# Substitutions in a minibinder against a nuclear transport factor 2 family protein

The starting design was a 69-residue minibinder with two strands and two helices, set against the β-sheet of a nuclear transport factor 2 family protein from Actinomycetes. All structures and binding changes described here were computed from modelled interfaces, and none was measured.

Target sequence: MTHEQLVGEYLEALAQGSTERVLALFSPSGRVDSPLYGTLPAAEFYPALFADTGQSRLTLRTTMAGQLDGLPVVSFWFDFDWTLASGEPAPFTVVDVAELDSAGLITTLHIVYDTAPIRAAFERQQSA

Starting design: GRPPKPGELKVVFGVPGYTLEMYTPRKEALKFVRDMAEAFAKKENPEQRRFMRRMVRAIRKEVRRKLRQ

The binder's second strand ran alongside a target strand, with a backbone hydrogen bond joining binder E21 to target A65. Binder Y18 lay among target L68, V73, V97 and E99, while binder F13 and M22 met target M64. From the first helix, F32, M36, A39 and F40 gathered around target W77. In the following loop, E44 touched target A116. The second helix brought Q48, F51, M52 and M55 against a largely nonpolar target surface that included V95 and V112.

## Trial 1: F40->L

In the binder's first helix, F40 rested against target W77, T93, V94 and V95. Replacing it with leucine was predicted to impair binding severely, and the starting design remained the current lead. The variant could not be placed reliably on the target. Leucine is hydrophobic but smaller than phenylalanine and lacks its flat face, so it probably could not cover this patch as the ring had.

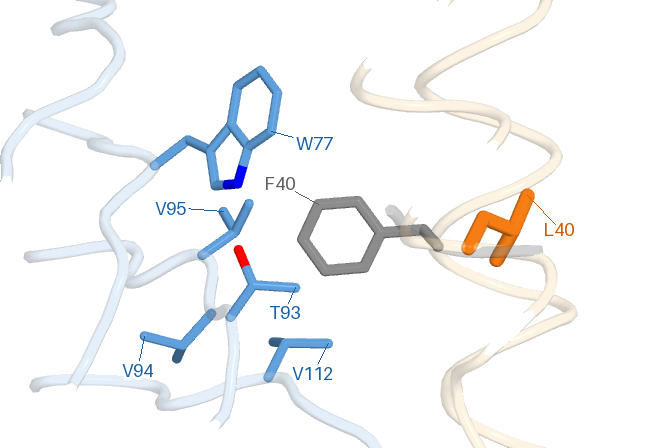
F40->L, with the variant overlaid on the earlier pose, showing the old side chain in gray, the new one in orange, and target W77, T93, V94, V95 and V112 in blue. Here and below, any dashes link polar atoms that lie close in one sampled model; some don't hold up in repeat predictions, and the text doesn't count them.

## Trial 2: E21->D and F32->D

Aspartate replaced both binder E21, which paired with target A65, and binder F32, which touched target T62 and W77. The predicted effect was strongly negative, and the pair was dropped. No dependable arrangement of the complex emerged. Aspartate is a poor strand former and may have unsettled the backbone pairing, while at position 32 it would have held a negative charge on a short side chain near the target's tryptophan. Either substitution, or both, could have been responsible.

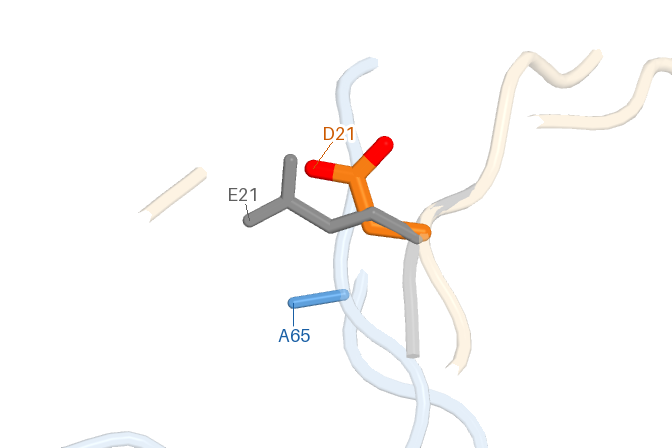
E21->D in the binder, beside target A65.

## Trial 3: E44->Y and Q48->W

Binder E44, next to target A116, became tyrosine. Binder Q48, which touched target P35 and V112 and hydrogen-bonded to the backbone of target Y113, became tryptophan. By the model, this variant was far less likely to bind, and it was set aside. Its position on the target was uncertain. The large rings may have crowded this end of the interface or removed useful polar interactions, but their separate effects were unknown.

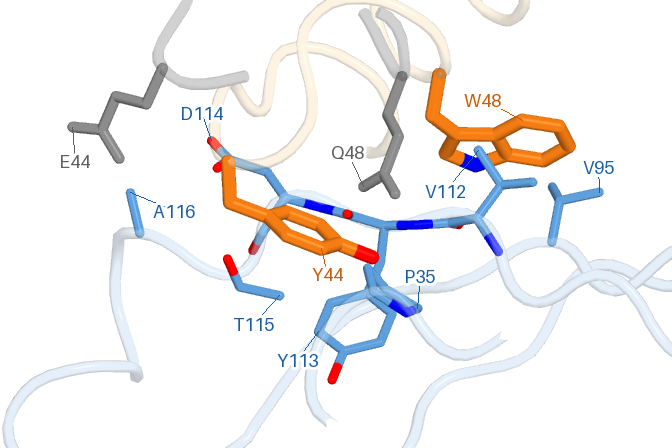
E44->Y and Q48->W, with the variant overlaid on the earlier pose, near target P35, V112, Y113, D114 and A116.

## Trial 4: A39->T

The methyl group of binder A39 sat against target W77. Threonine in its place was expected to reduce affinity sharply, so alanine stayed. The new side chain touched target T93 instead of W77. Elsewhere, binder K43 gained contact with target Y113, and binder M55 lost target M64. These shifts suggested that a branched, partly polar side chain fitted poorly beside the tryptophan and altered how the helices were seated.

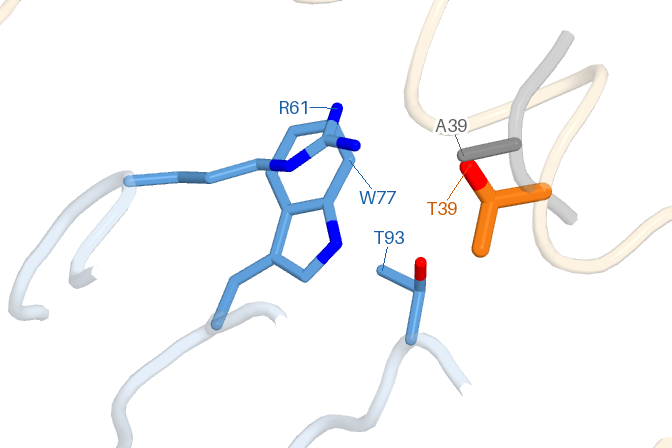
A39->T in the binder, with target R61, W77 and T93.

## Trial 5: K43->I

K43, in the loop between the binder's helices, had no lasting contact with the target. A change to isoleucine was predicted to improve binding, and the variant became the current lead. I43 lay against target Y113 and D114. Some packing was lost elsewhere, between binder E21 and target A65, binder F51 and target V112, and binder M55 and target V95. A compact hydrophobic side chain probably suited the target's tyrosine better than a flexible, charged one, enough to outweigh those losses.

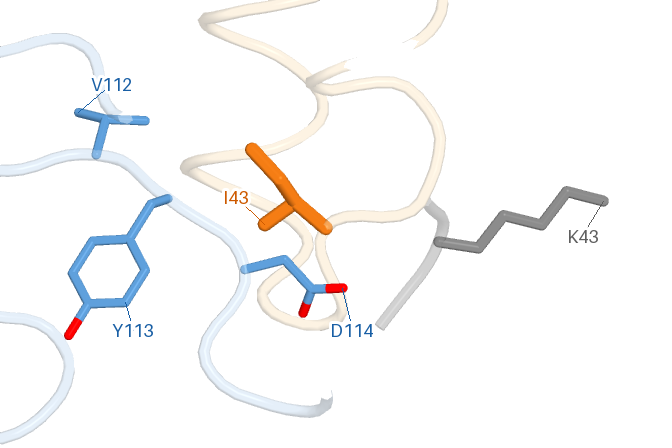
K43->I, with the old binder overlaid on the new pose, beside target V112, Y113 and D114.

## Trial 6: K42->N and E47->K

Binder loop residue K42, which only grazed target D114, became asparagine. E47, in the binder's second helix and without a regular target partner, became lysine. Together they were expected to enhance affinity, and both joined I43 in the current lead. N42 still only grazed target D114, and K47 found no steady partner. The contacts did not explain the gain, and neither substitution could be credited alone.

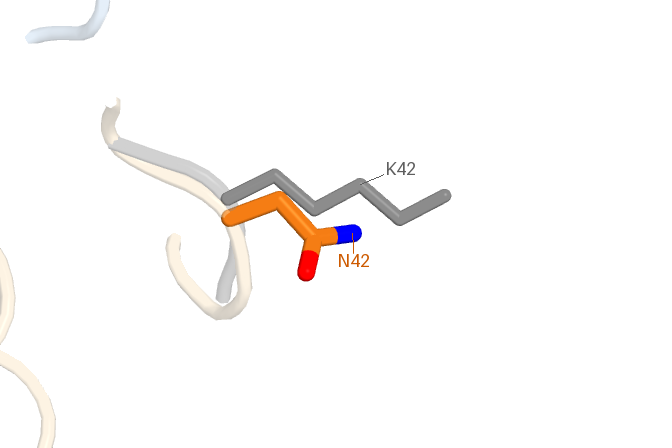
K42->N in the binder, with no target residue near enough to be drawn.

## Trial 7: P16->D

P16 lay in the loop joining the binder's strands and made no consistent target contact. Aspartate here had a positive predicted effect and was carried into the current lead. D16 itself only brushed target L68. However, binder L20 now reached target V73, and binder Q48 regained the hydrogen bond to the backbone of target Y113 seen in the starting design. Removing proline's backbone constraint may have let the loop and adjoining strand settle more favorably.

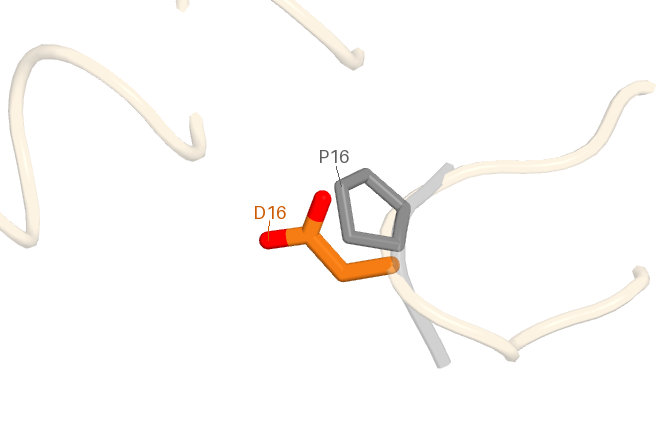
P16->D in the binder, with no target residue close enough to appear.

## Trial 8: Q48->M

In the current lead, binder Q48 hydrogen-bonded to the backbone of target I111 and Y113 and touched target V112. Methionine left predicted binding about the same and was not adopted. M48 gave up the hydrogen bonds and lay against target P35 and V112. Nonpolar packing may have compensated for the lost polar interactions.

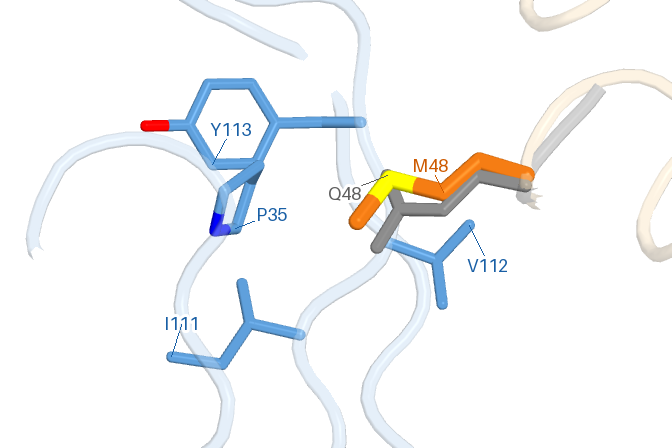
Q48->M in the binder, among target P35, I111, V112 and Y113.

## Trial 9: R68->K

R68, near the end of the binder's second helix, had no stable contact with the target. Lysine was expected neither to help nor to hurt, and the current lead stood. K68 also stayed out of the interface, so exchanging one positive side chain for another probably changed little that the target encountered.

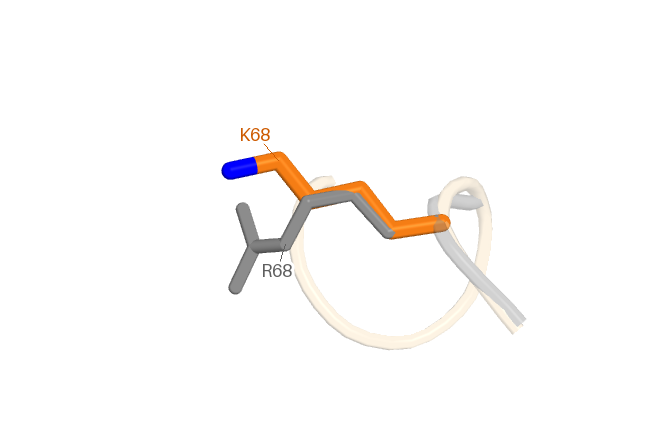
R68->K in the binder, with no target residue within drawing range.

## Trial 10: M22->Y and Q48->D

Tyrosine replaced binder M22, a neighbor of target M64. Aspartate replaced binder Q48, which touched target V112 and bonded to the backbone on either side of it. The predicted effect was neutral, and neither was retained.

Y22 still met target M64, and D48 kept target V112 but lost the hydrogen bonds. Binder L20 gained target S75, and target M64 gained binder F32 while losing binder M55. Gains and losses may have balanced. Together with trial 8, this suggested that the glutamine's hydrogen bonds were dispensable.

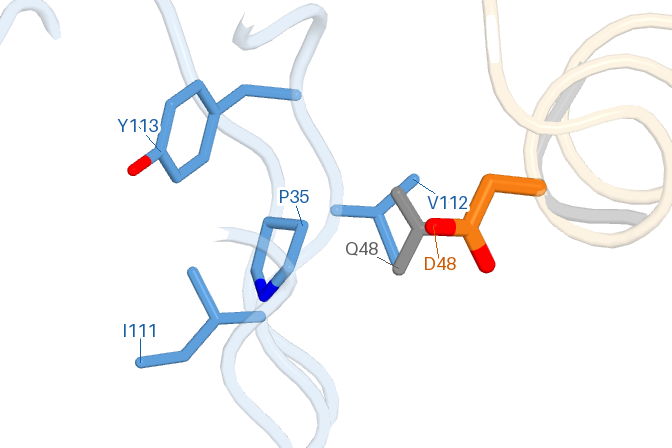
Q48->D in the binder, with target P35, I111, V112 and Y113.

## Trial 11: T19->H

T19, in the binder's second strand, shared a backbone hydrogen bond with target Q67. With histidine there, the design was about as likely to bind, by the model, and threonine was kept. H19 preserved the bond, although binder E44 lost contact with target A116. Because strand pairing uses main-chain atoms, it could plausibly accommodate either side chain.

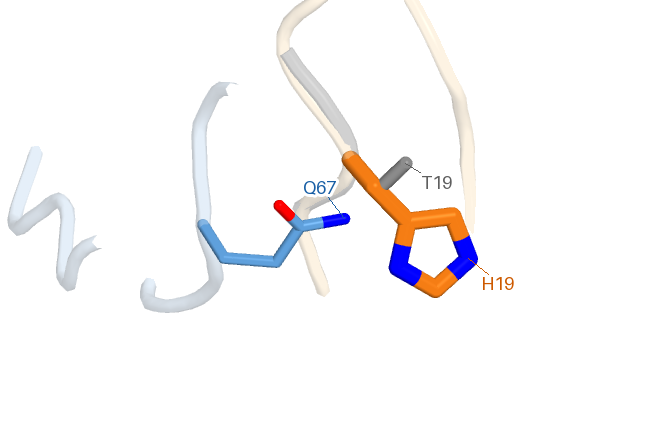
T19->H in the binder, next to target Q67.

## Trial 12: Y18->F and F32->M

Binder Y18, which lay among target L68, V73, V97 and E99 and hydrogen-bonded to the last, became phenylalanine. Binder F32, against target T62 and W77, became methionine. Expected affinity hardly moved, and the current lead was unchanged.

F18 kept the three hydrophobic partners but lost target E99. M32 only skimmed target W77, while binder M22 picked up target T62. The ring at position 18 seemed to matter more than its hydroxyl, though that substitution was not tested alone.

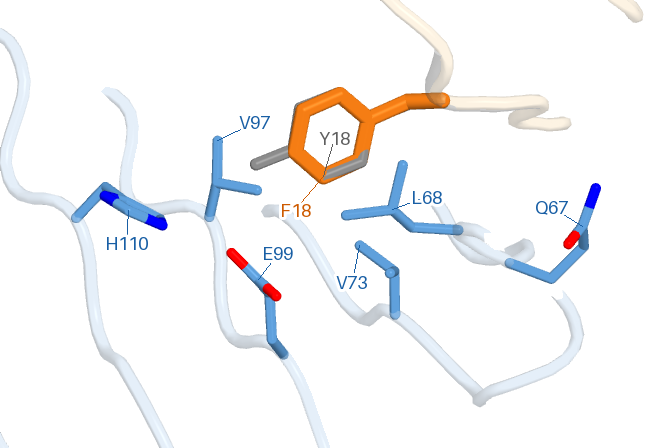
Y18->F in the binder, with target residues including L68, V73, V97 and E99.

## Trial 13: F32->R

Binder F32, resting on target T62 and W77, was next changed to arginine. No appreciable change in binding was predicted, and the substitution was not taken forward. R32 made only glancing contacts with target R61, T62 and W77, and binder E44 lost target A116. Close aromatic packing was apparently optional here. Unlike the aspartate of trial 2, arginine favors helices and has a long chain that could carry its charge toward solvent.

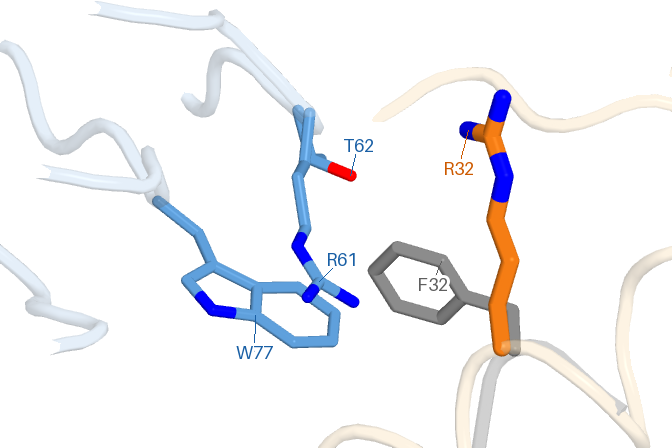
F32->R in the binder, near target R61, T62 and W77.

## Trial 14: D35->E and R60->K

D35, in the binder's first helix and in faint contact with target W77, became glutamate. R60, in its second helix and without a steady target partner, became lysine. The pair was predicted to leave binding much as it was, and neither was kept. E35 lightly touched target R61 and W77, while K60 remained unengaged. Both substitutions preserved charge outside the main contact area, which probably accounted for their small effect.

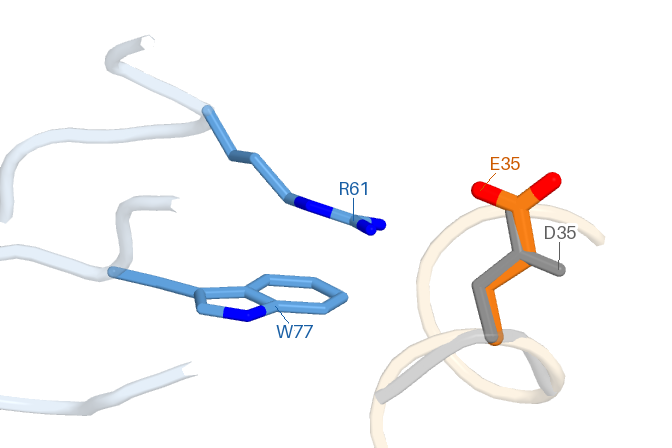
D35->E in the binder, beside target R61 and W77.

## Trial 15: F32->L

Leucine took the place of binder F32 against target T62 and W77. Modelled affinity was essentially unchanged, and the current lead kept phenylalanine. L32 maintained both contacts, so a smaller aliphatic group appeared sufficient. The same exchange at binder position 40 had carried a large predicted cost, showing how differently two phenylalanines on one helix could behave.

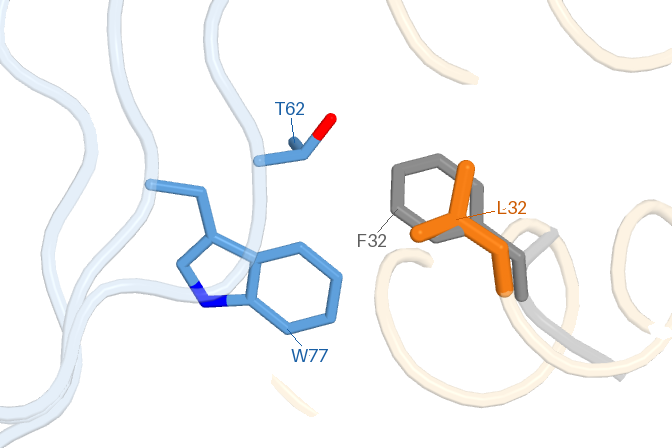
F32->L in the binder, with target T62 and W77.

## Trial 16: L20->I

L20, in the binder's second strand, touched target A65 and V73. Its isomer isoleucine had no clear predicted effect and was not adopted. I20 met target M64 instead, and binder M55 lost its contact with that residue. Moving the side chain's branch point seemed to redistribute the packing without a net benefit.

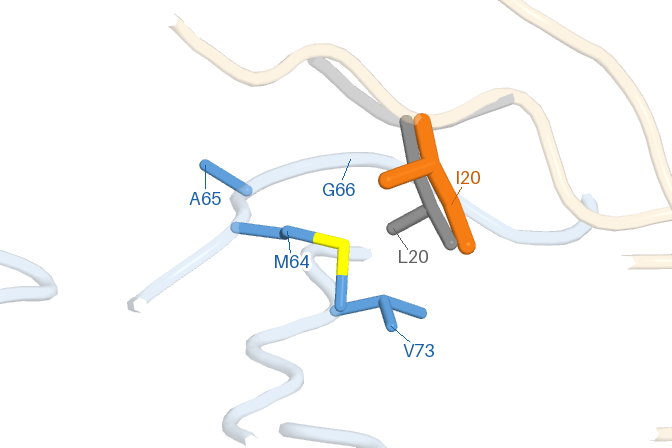
L20->I in the binder, alongside target M64, A65, G66 and V73.

## Trial 17: M36->L

Binder M36 leaned on target W77 from the first helix. By the model, leucine made binding neither more nor less likely, so methionine remained. L36 preserved the contact, suggesting that either medium-sized hydrophobic side chain could cover this part of the tryptophan.

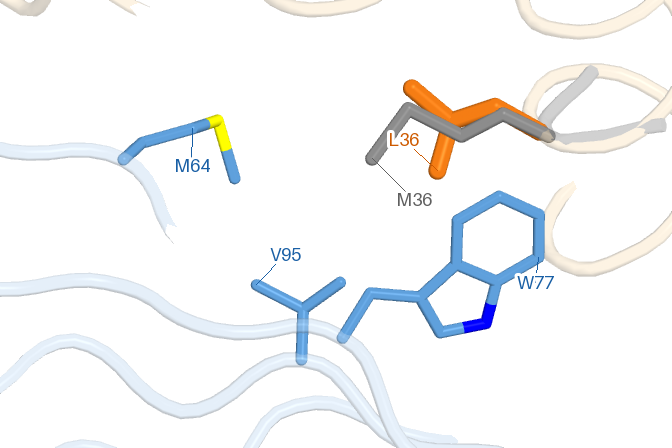
M36->L in the binder, with target M64, W77 and V95.

## Trial 18: D35->M

Binder D35, at the fringe of target W77, was changed to methionine. Affinity was expected to stay about level, and the current lead was retained. M35 only brushed target R61 and W77, as glutamate had. This position was probably too peripheral for either charge or hydrophobicity to count for much.

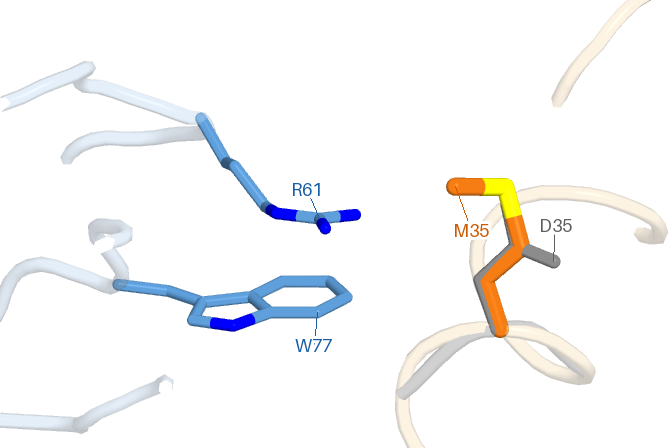
D35->M in the binder, near target R61 and W77.

## The final design

The best design of the series was the lead established in trial 7, carrying P16->D, K42->N, K43->I and E47->K. It was predicted to bind far better than the starting design, and its interface was modelled with confidence.

Final design: GRPPKPGELKVVFGVDGYTLEMYTPRKEALKFVRDMAEAFANIENPKQRRFMRRMVRAIRKEVRRKLRQ

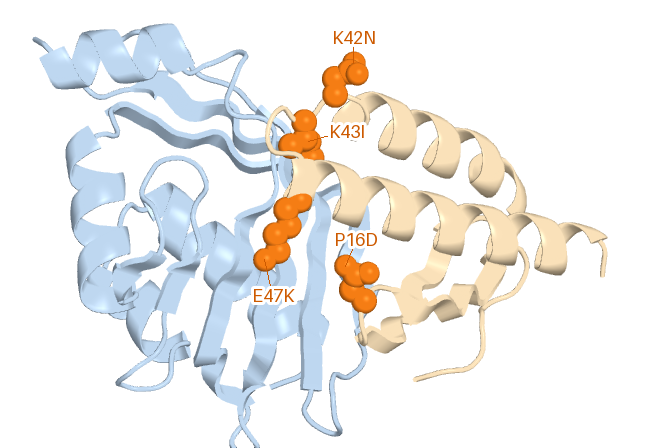
The whole final complex, with the target in pale blue, the binder in pale orange, and the side chains that differ from the start as orange spheres.

## What this target wants from a binder

The predictions favored hydrophobic coverage of the target's sheet around M64, W77, V95 and V112, flanked by backbone pairing from binder positions 19 and 21 to target Q67 and A65. Near target W77, they preferred phenylalanine at binder position 40 and a small alanine at 39. They also favored isoleucine at binder position 43, against target Y113 and D114, and aspartate over proline at binder position 16. Binder N42 and K47 were favored as a pair, for reasons the contacts did not reveal.

Other binder positions allowed more choice in the model. Either tyrosine or phenylalanine served at 18, leucine or isoleucine at 20, and methionine or leucine at 36. Position 32 accepted methionine, leucine and arginine, and position 48 accepted methionine and aspartate, although some of these alternatives were tested only in pairs.

The predictions argued against shrinking binder F40 to leucine or enlarging binder A39 to threonine. They also disfavored two combinations in the binder: aspartates at 21 and 32, and bulky aromatic side chains at 44 and 48.